Client: The target is a DUF4240 domain-containing protein from Actinomycetes, possibly just one domain of it.

Target sequence: MNDFWEIIGSSPMRDDTDVQTALDRVAGRLSKVSTDGLVEFAGRLERCLYLLDRRDFAEIPVELPDGRAFSQTSDHFLYARCACVLSGAAEFDKVLQTGTGFERFVAPGLQGAEGLLYLAPEIYESRTGEEMMVRSEFSIEWMSNKDGWA

Starting minibinder: NKDEFYFLFAELSSSFRLDRRSRKRLYRLRRKVKNSDNWEDVKERLERIERSDDWEDELDEYIDELLR

Here is the predicted structure of the unmutated complex.
């Protein structure tokens, strides 16, 4: 019923319009999820972001439209990982299994995928008046996944 | 241009080493600024705050000011 990937759905993640459309869709679906389900969703999200926390993905440069390239910062990498999750289970699984395809999420226009982090907490706080606390042992901060940074 | 500003926003967020709540507040600011013409002023102010010894309090005050 409230399977994580059924809530996420899928999106081509081509540009900011795709990002915002996907975020609106996920927010709409989360609005129908129980308060406990919101916490569960956030915990699953943190695990997915942790699994994507890998050196080879973090080292992919950001390319600006004019051709200049820059190293990802920690938060830019976090938001690129959010874009990968927001694209859906198929792309997420492919990136993890093959180690290829993450580079297309490292785009300035996809930075708004950061909003995925806030959807469940905002709904939870709106319903309850209290801050949502996630019971996750997975840190979303880069370099937290030691196996990915070996 | 505005795409470069959004990229720099993530860079500044990393420099501040923000916790989850502070990231959320900065995200709300970024979305509000996206629809305004004063984003260069916001960028300059955030860069100044980044260099301040009291940056955490100054950032909180500035975000509150702009989200009002």
């Amino acid at each position: 019923m409230n399977d994580f990937w059924e809530i996420i759905g899928s999106s081509p993640m081509r540009d900011d319009t795709d990002v915002q459309t996907a975020l609106d869709r996920v927010a709409g679906r989360l609005s129908k999820v129980s308060t406990d389900g919101l916490v569960e969703f956030a915990g699953r999200l943190e695990r997915c972001l942790y699994l994507l926390d890998r050196r080879d993905f973090a080292e992919i440069p950001v390319e600006l439209p004019d051709g200049r390239a820059f190293s990802q910062t920690s938060d830019h990498f976090l938001y690129a990982r959010c874009a990968c999750v927001l694209s859906g289970a198929a792309e997420f699984d492919k990136v993890l299994q093959t180690g290829t395809g993450f580079e297309r999420f490292v785009a300035p226009g996809l930075q708004g995928a950061e909003g995925l982090l806030y959807l469940a907490p905002e709904i939870y706080e709106s319903r309850t008046g209290e801050e949502m606390m996630v019971r996750s042992e997975f840190s979303i901060e880069w370099m937290s996944n030691k196996d990915g940074w070996a | 241009n505005k795409d470069e500003f959004y990229f720099l926003f993530a860079e500044l967020s990393s420099s501040f080493r923000l916790d989850r709540r502070s990231r959320k507040r900065l995200y709300r600011l970024r979305r509000k600024v996206k629809n305004s013409d004063n984003w260069e002023d916001v960028k300059e102010r955030l860069e100044r705050i980044e260099r301040s010894d009291d940056w955490e309090d100054e950032l909180d005050e500035y975000i509150d000011e702009l989200l009002r």

What is the site like?

Consultant: It is largely helical and acidic, with aromatic patches around the target's Phe70, His76, Tyr79 and Tyr118. Every structure and binding effect here comes from computation, not experiment. Mutated residues are always the binder's, and their partners the target's.

Client: Take histidine in place of Ser14 and Arg21, aspartate in place of Arg23, and tyrosine in place of Lys24. Ser14 hydrogen-bonds to Thr73, Ser74 and Asp75, Arg21 has no steady partner, Arg23 pairs with Asp75 and Glu141, and Lys24 touches Tyr118, Glu122 and Glu125. Would this candidate lose grip?

Consultant: No, its predicted grip stays about the same. The binder shifts and those salt bridges go, but Asp23 and Tyr24 touch Tyr118, and binder Arg31 reaches Asp16, perhaps compensating.

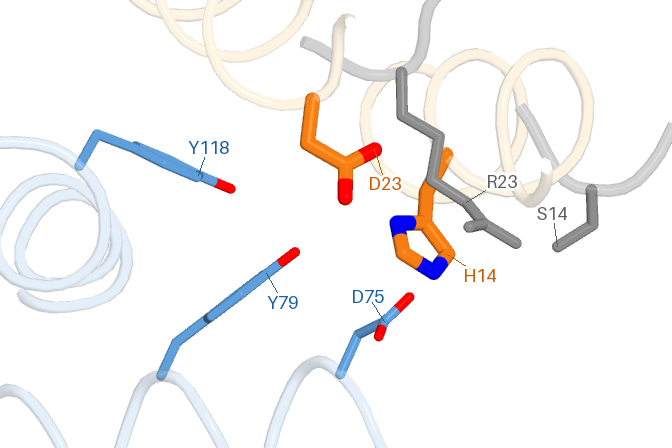
Histidine in place of Ser14 and aspartate in place of Arg23 near Asp75 and Tyr118, with old side chains gray, new ones orange and target residues blue. Here and below, any dashes link polar atoms that lie close in one sampled model; the discussion ignores those that don't recur across predictions.

Client: Now tyrosine in place of Ala10, which touches His76 and Tyr79, and histidine in place of Arg20, which pairs with Glu46. True or false: it binds less well than the current lead, our starting design.

Consultant: False; it is predicted to bind about as well, so the lead stays. Tyr10 keeps only Tyr79, while His20 finds Tyr118, possibly an even trade.

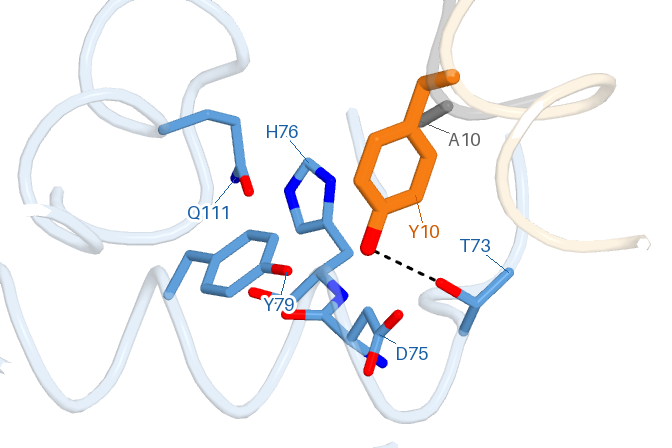
Tyrosine in place of Ala10, near His76 and Tyr79.

Client: Is aspartate in place of Glu4, with phenylalanine in place of Tyr27, an improvement? Glu4 pairs with Arg68 near Asp66; Tyr27 lies against Glu114, Gly115 and Tyr118.

Consultant: No, a predicted step backward, with no reliable placement. The shorter aspartate might miss Arg68, but the mutations aren't separated.

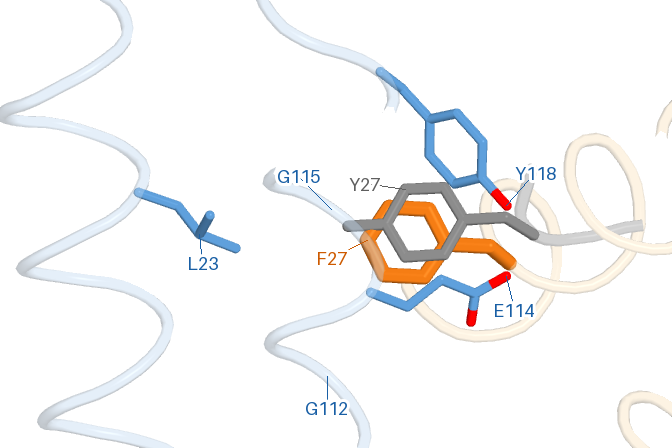
Phenylalanine in place of Tyr27, near Gly115 and Tyr118.

Client: Consider lysine in place of Phe7, glutamate in place of Ser13 and Ser14, and arginine in place of Lys24. Phe7 nestles against Val62, Phe70 and His76, both serines bond to Asp75, and Lys24 pairs with Glu125. Do we lose affinity?

Consultant: Yes, predicted affinity falls, and the docking is uncertain. Charge in a greasy patch and acids beside Asp75 are both plausible causes.

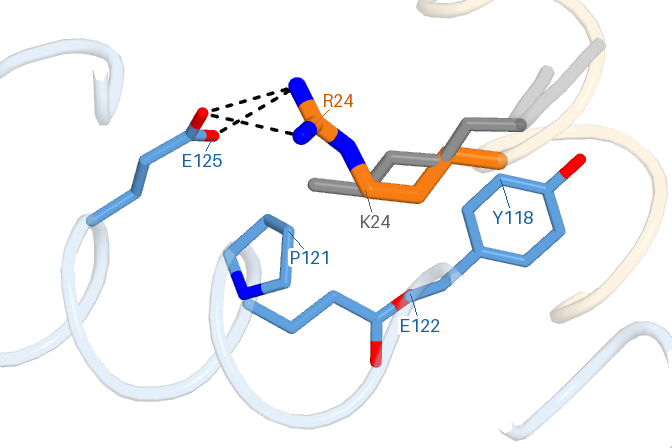
Arginine in place of Lys24, near Glu122 and Glu125.

Client: Would tryptophan in place of Arg23, the partner of Asp75 and Glu141, be a step backward alongside glutamine in place of Arg31, which lacks steady contacts?

Consultant: Yes, modelled binding worsens, with no clear arrangement. Tryptophan cannot form those salt bridges, which may contribute.

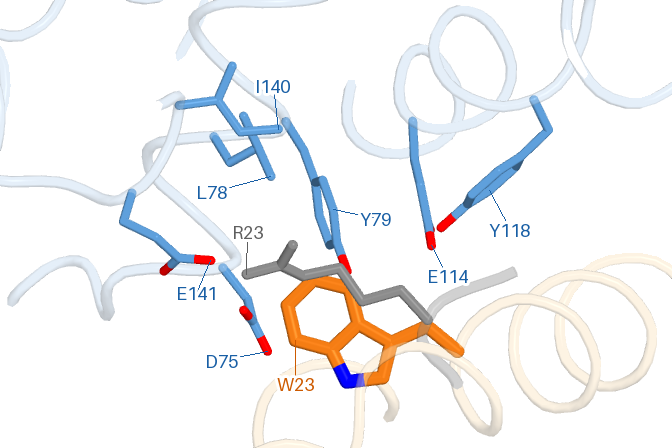
Tryptophan in place of Arg23, near Asp75 and Glu141.

Client: What is the expected affinity change for methionine in place of both Tyr27, against Gly115 and Tyr118, and Lys34, paired with Asp16?

Consultant: A predicted decrease, without a trustworthy pose. A flat ring and a positive charge both go, and either could matter.

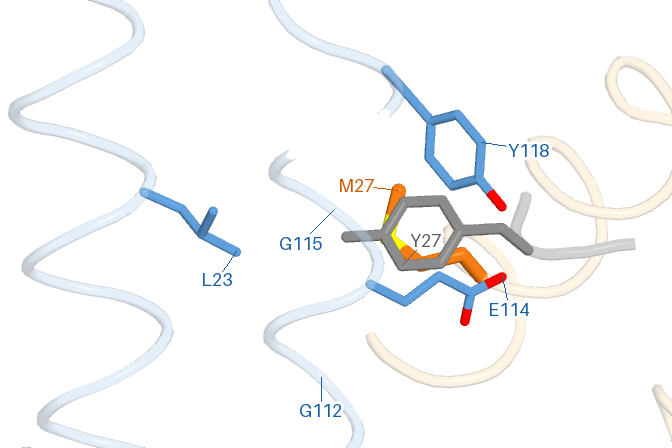
Methionine in place of Tyr27, near Gly115 and Tyr118.

Client: Try threonine in place of Phe7, serine in place of Ala10, histidine in place of the unpartnered Arg21, and glycine in place of Tyr27. Phe7 and Ala10 share His76; Tyr27 covers Gly115. Would its grip loosen?

Consultant: Yes, the computed grip loosens and placement is doubtful. Removing two rings probably strips away much of the packing.

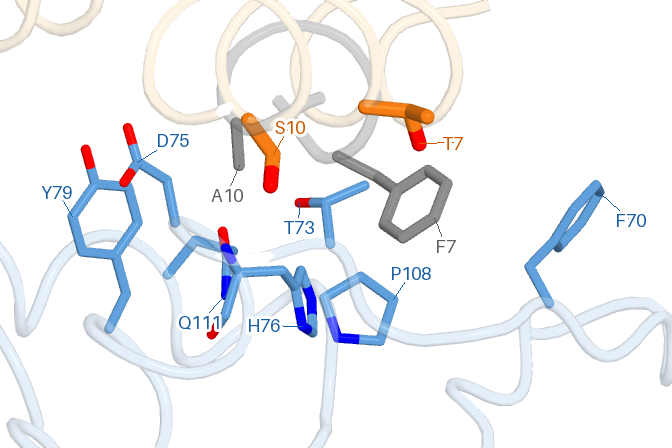
Threonine in place of Phe7 and serine in place of Ala10, overlaid on the earlier pose near Phe70 and His76.

Client: Leucine goes in place of Arg23 and Lys34, which pair with Asp75, Glu141 and Asp16. True or false: it binds less well than the current lead.

Consultant: True, by prediction, and no convincing complex emerges. Leucine presumably leaves those acids without partners.

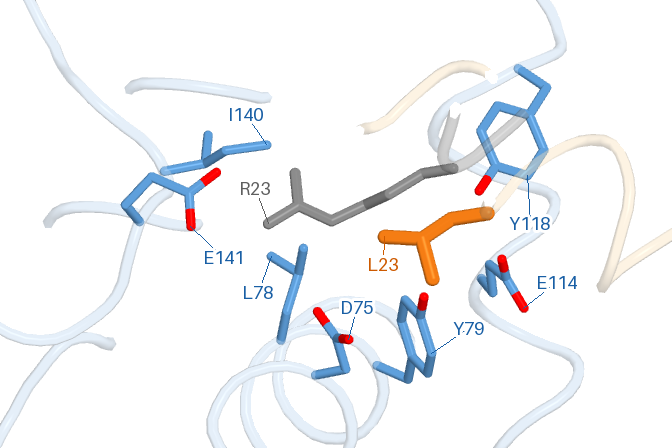
Leucine in place of Arg23, near Asp75 and Glu141.

Client: Is phenylalanine in place of Arg20, with arginine in place of Lys24, an improvement? Arg20 pairs with Glu46; Lys24 meets Tyr118, Glu122 and Glu125.

Consultant: Yes, a predicted improvement, and it becomes the current lead. Phe20 settles against Leu117, Tyr118 and Pro121, while Arg24 keeps lysine's partners. Burying that hydrophobic patch likely outweighs the lost salt bridge, though neither mutation is isolated.

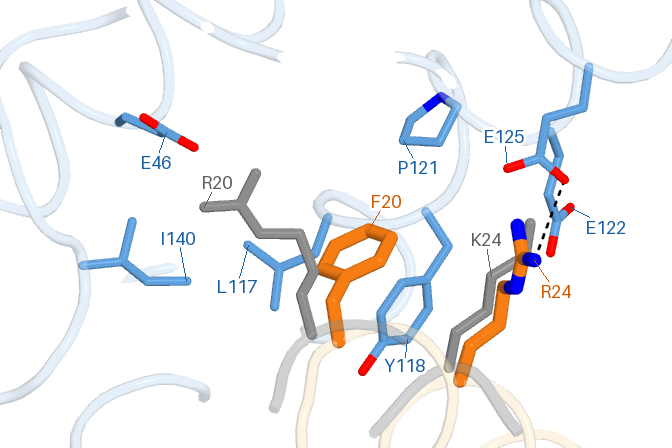
Phenylalanine in place of Arg20 and arginine in place of Lys24, near Tyr118, Pro121 and Glu125.

Client: Next come glycine in place of Asn1, arginine in place of Phe20, serine in place of Arg21, and asparagine in place of Arg23. Asn1 grazes Asp66 and Arg68, Phe20 covers Leu117, Arg21 now pairs with Glu131, and Arg23 with Asp75 and Glu141. Do we lose affinity?

Consultant: Yes, predicted affinity falls sharply, leaving no dependable pose. Losing the ring and several salt bridges together may explain it.

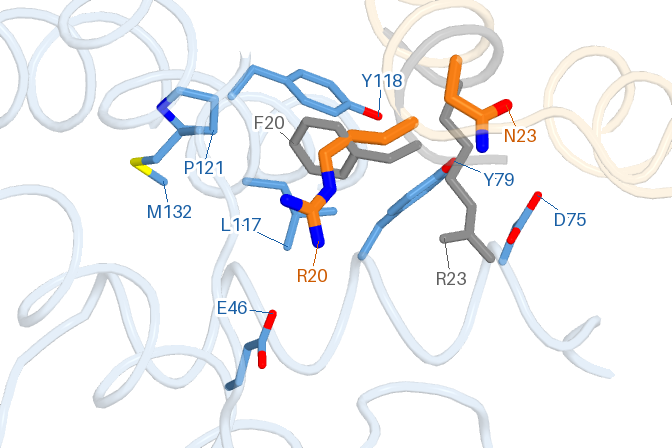
Arginine in place of Phe20 and asparagine in place of Arg23, near Asp75 and Tyr118.

Client: Would tyrosine in place of Phe20, against Leu117, Tyr118 and Pro121, be a step backward with methionine in place of Arg28, Glu122's partner?

Consultant: Yes, modelled binding worsens. Tyr20 hydrogen-bonds to Leu117's backbone and keeps the other two neighbours, but Met28 only brushes Glu122. The missing salt bridge may be the cost.

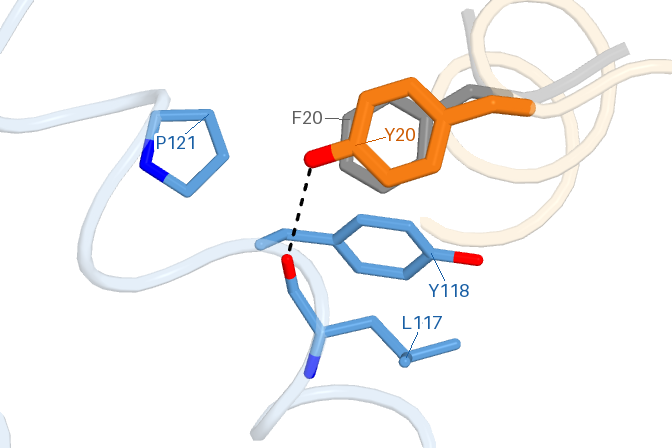
Tyrosine in place of Phe20, near Leu117, Tyr118 and Pro121.

Client: What change is expected for proline in place of Ala10, against His76 and Tyr79, plus alanine in place of Val42, which has no steady target contact?

Consultant: A large predicted decrease, with unresolved docking. Trimming Val42 might weaken the binder's fold, but contacts can't settle the cause.

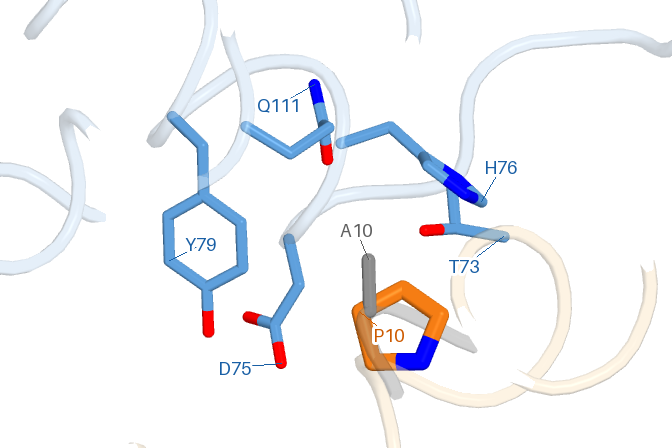
Proline in place of Ala10, near His76 and Tyr79.

Client: Take serine in place of Asn1, proline in place of Ala10, lysine in place of Arg23, and phenylalanine in place of Tyr27. Asn1 skims Asp66 and Arg68, Ala10 touches His76 and Tyr79, Arg23 pairs with Asp75 and Glu141, and Tyr27 spans Gly112, Glu114, Gly115 and Tyr118. Would it lose grip?

Consultant: No, its predicted grip tightens greatly, making it the current lead. Pro10 adds Asp75 and Gln111, Lys23 retains Asp75, Phe27 keeps tyrosine's neighbours, and Ser1 sits free. Binder Tyr6 gains Asp16, Pro108 and Gly109. Snugger packing along the first helix is a plausible reason, without crediting any single mutation. Pro10 and Phe27 each appeared in a weaker candidate, so context evidently matters.

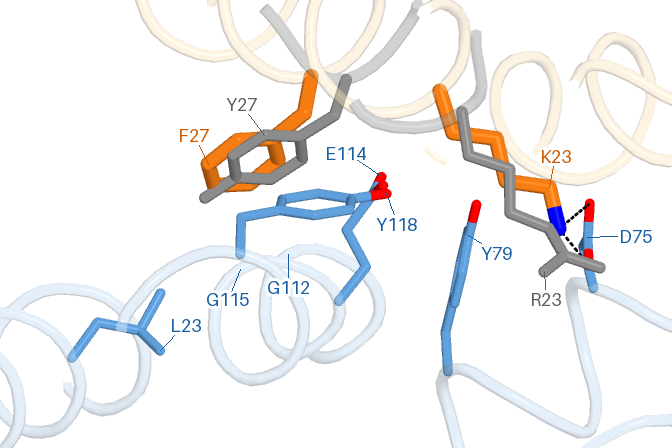
Phenylalanine in place of Tyr27 and lysine in place of Arg23, near Gly115, Tyr118 and Asp75.

Client: Isoleucine goes in place of Phe9, which has no steady partner, and lysine in place of Arg28, paired with Glu122. True or false: it binds less well than the current lead.

Consultant: True, far less well in the prediction. Lys28 keeps Glu122 and Ile9 stays free. Binder Tyr6 and Arg30 lose Asp16, but other contacts form, leaving so large a drop unexplained.

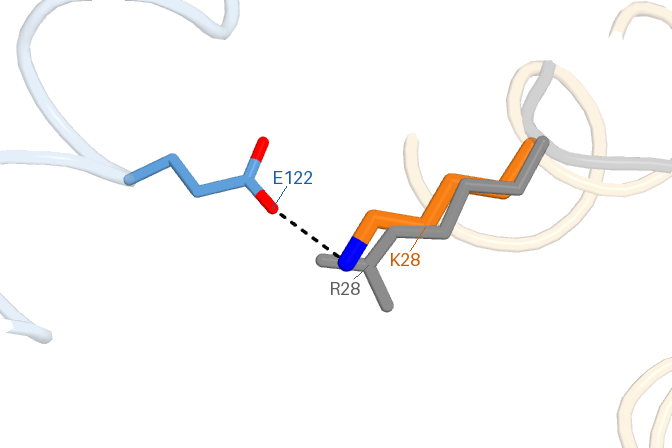
Lysine in place of Arg28, near Glu122.

Client: Is lysine in place of Arg28, Glu122's partner, an improvement with glutamine in place of Arg31, which grazes the target's Gln20?

Consultant: No, a big predicted step backward. The salt bridge survives and Gln31 hydrogen-bonds to Gln20, yet binder Tyr6 loses Asp16 and Gly109. Lys28 is common to both drops, making it suspect, though it never appears alone.

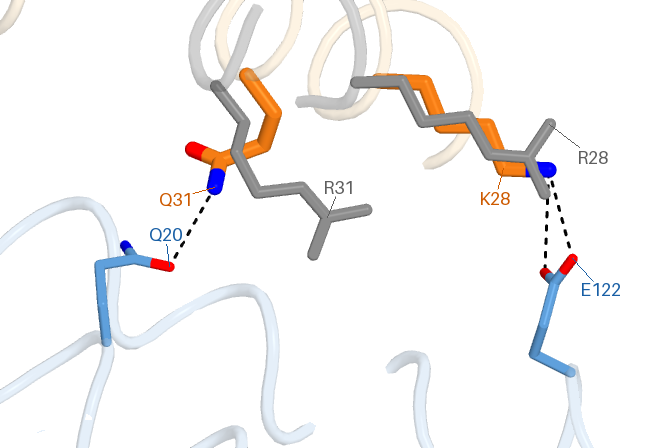
Lysine in place of Arg28 and glutamine in place of Arg31, near the target's Glu122 and Gln20.

Client: With isoleucine in place of Phe7, against Val62, Phe70 and His76, and aspartate in place of the unpartnered Ser15, do we lose affinity?

Consultant: Yes, computed affinity plunges, and the pose is uncertain. Isoleucine may fit the aromatic patch poorly, or the acidic surface may repel aspartate.

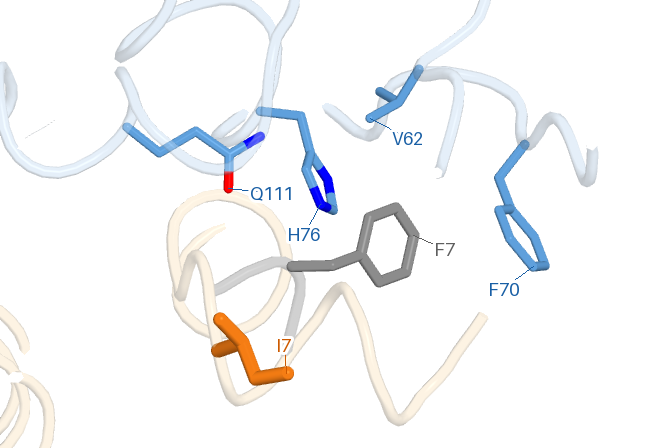
Isoleucine in place of Phe7, overlaid on the earlier pose near Phe70 and His76.

Client: Consider tryptophan in place of Asp3, histidine in place of Pro10, serine in place of Phe27, and lysine in place of Arg28. Asp3 touches Pro65 and Pro108, Pro10 sits by His76 and Tyr79, Phe27 covers Gly115, and Arg28 pairs with Glu122. A step backward?

Consultant: Yes, predicted binding worsens greatly, with no credible placement. Two well-packed rings disappear, but blame can't be apportioned.

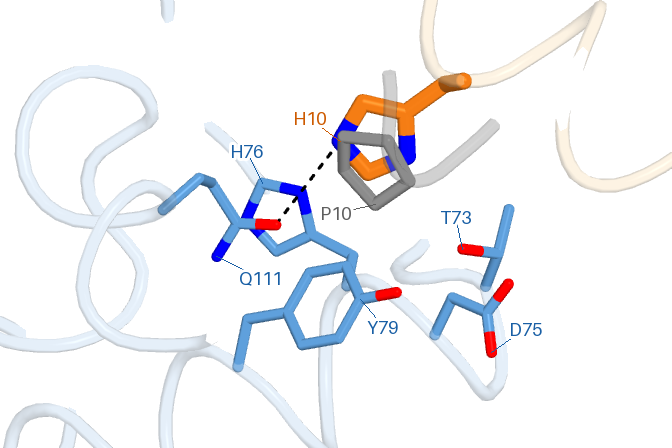
Histidine in place of Pro10, near His76 and Tyr79.

Client: What is expected for isoleucine in place of Phe7, alanine in place of Pro10, glutamate in place of Arg28, and lysine in place of Arg30? Phe7 and Pro10 flank His76; the arginines pair with Glu122 and Asp16, respectively.

Consultant: A large predicted decrease. Ile7 loses His76 while gaining Leu64 and Pro108, Ala10 touches only His76, and Lys30 switches to Glu114. Glu28 faces Glu122, so repulsion probably compounds the thinner packing around position 10.

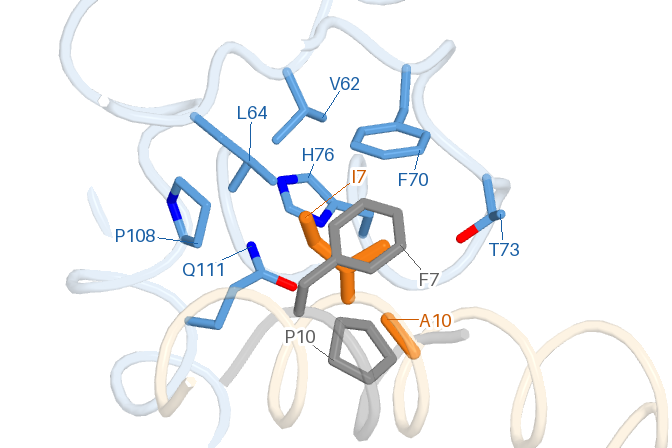
Isoleucine in place of Phe7 and alanine in place of Pro10, near Phe70 and His76.

Client: Which design comes out best?

Consultant: The one carrying Ser1, Pro10, Phe20, Lys23, Arg24 and Phe27, predicted to bind far better than the start, with a confidently modelled interface.

Final sequence: SKDEFYFLFPELSSSFRLDFRSKRRLFRLRRKVKNSDNWEDVKERLERIERSDDWEDELDEYIDELLR

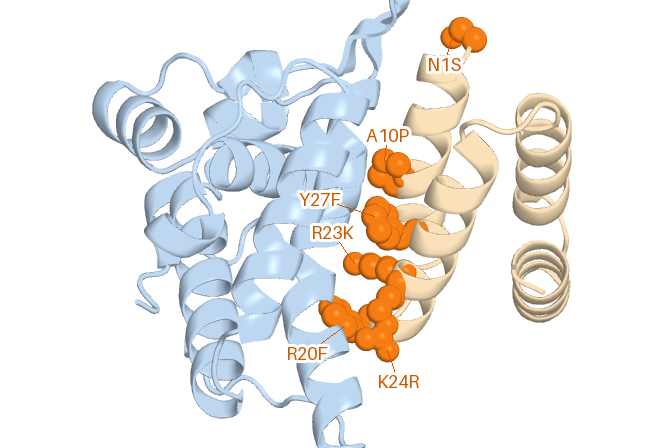
The final complex, with the target pale blue, the binder pale orange and mutated side chains as orange spheres.

Client: What does this target want from a binder?

Consultant: The predictions favor two helices, packing rings against the target and offering positive charges to its acids. On the binder's first helix, that means Phe7 against Val62, Phe70 and His76, Tyr6 against Pro108, compact Pro10 beside Tyr79, and small hydrogen-bonding serines at 13 and 14 by Asp75. On the second, it means Phe20 over Leu117 and Pro121, and Phe27 over Gly115, both touching Tyr118. Positive side chains belong at 23 for Asp75, 24 for Glu125, 28 for Glu122, preferably arginine there, and 30 and 34 for Asp16.

They disfavor replacing the rings at 7 and 27 with nonaromatic residues, stripping those charges without compensating contacts, and placing an acid opposite Glu122. Since mutations always come in groups, each single-position preference remains an inference.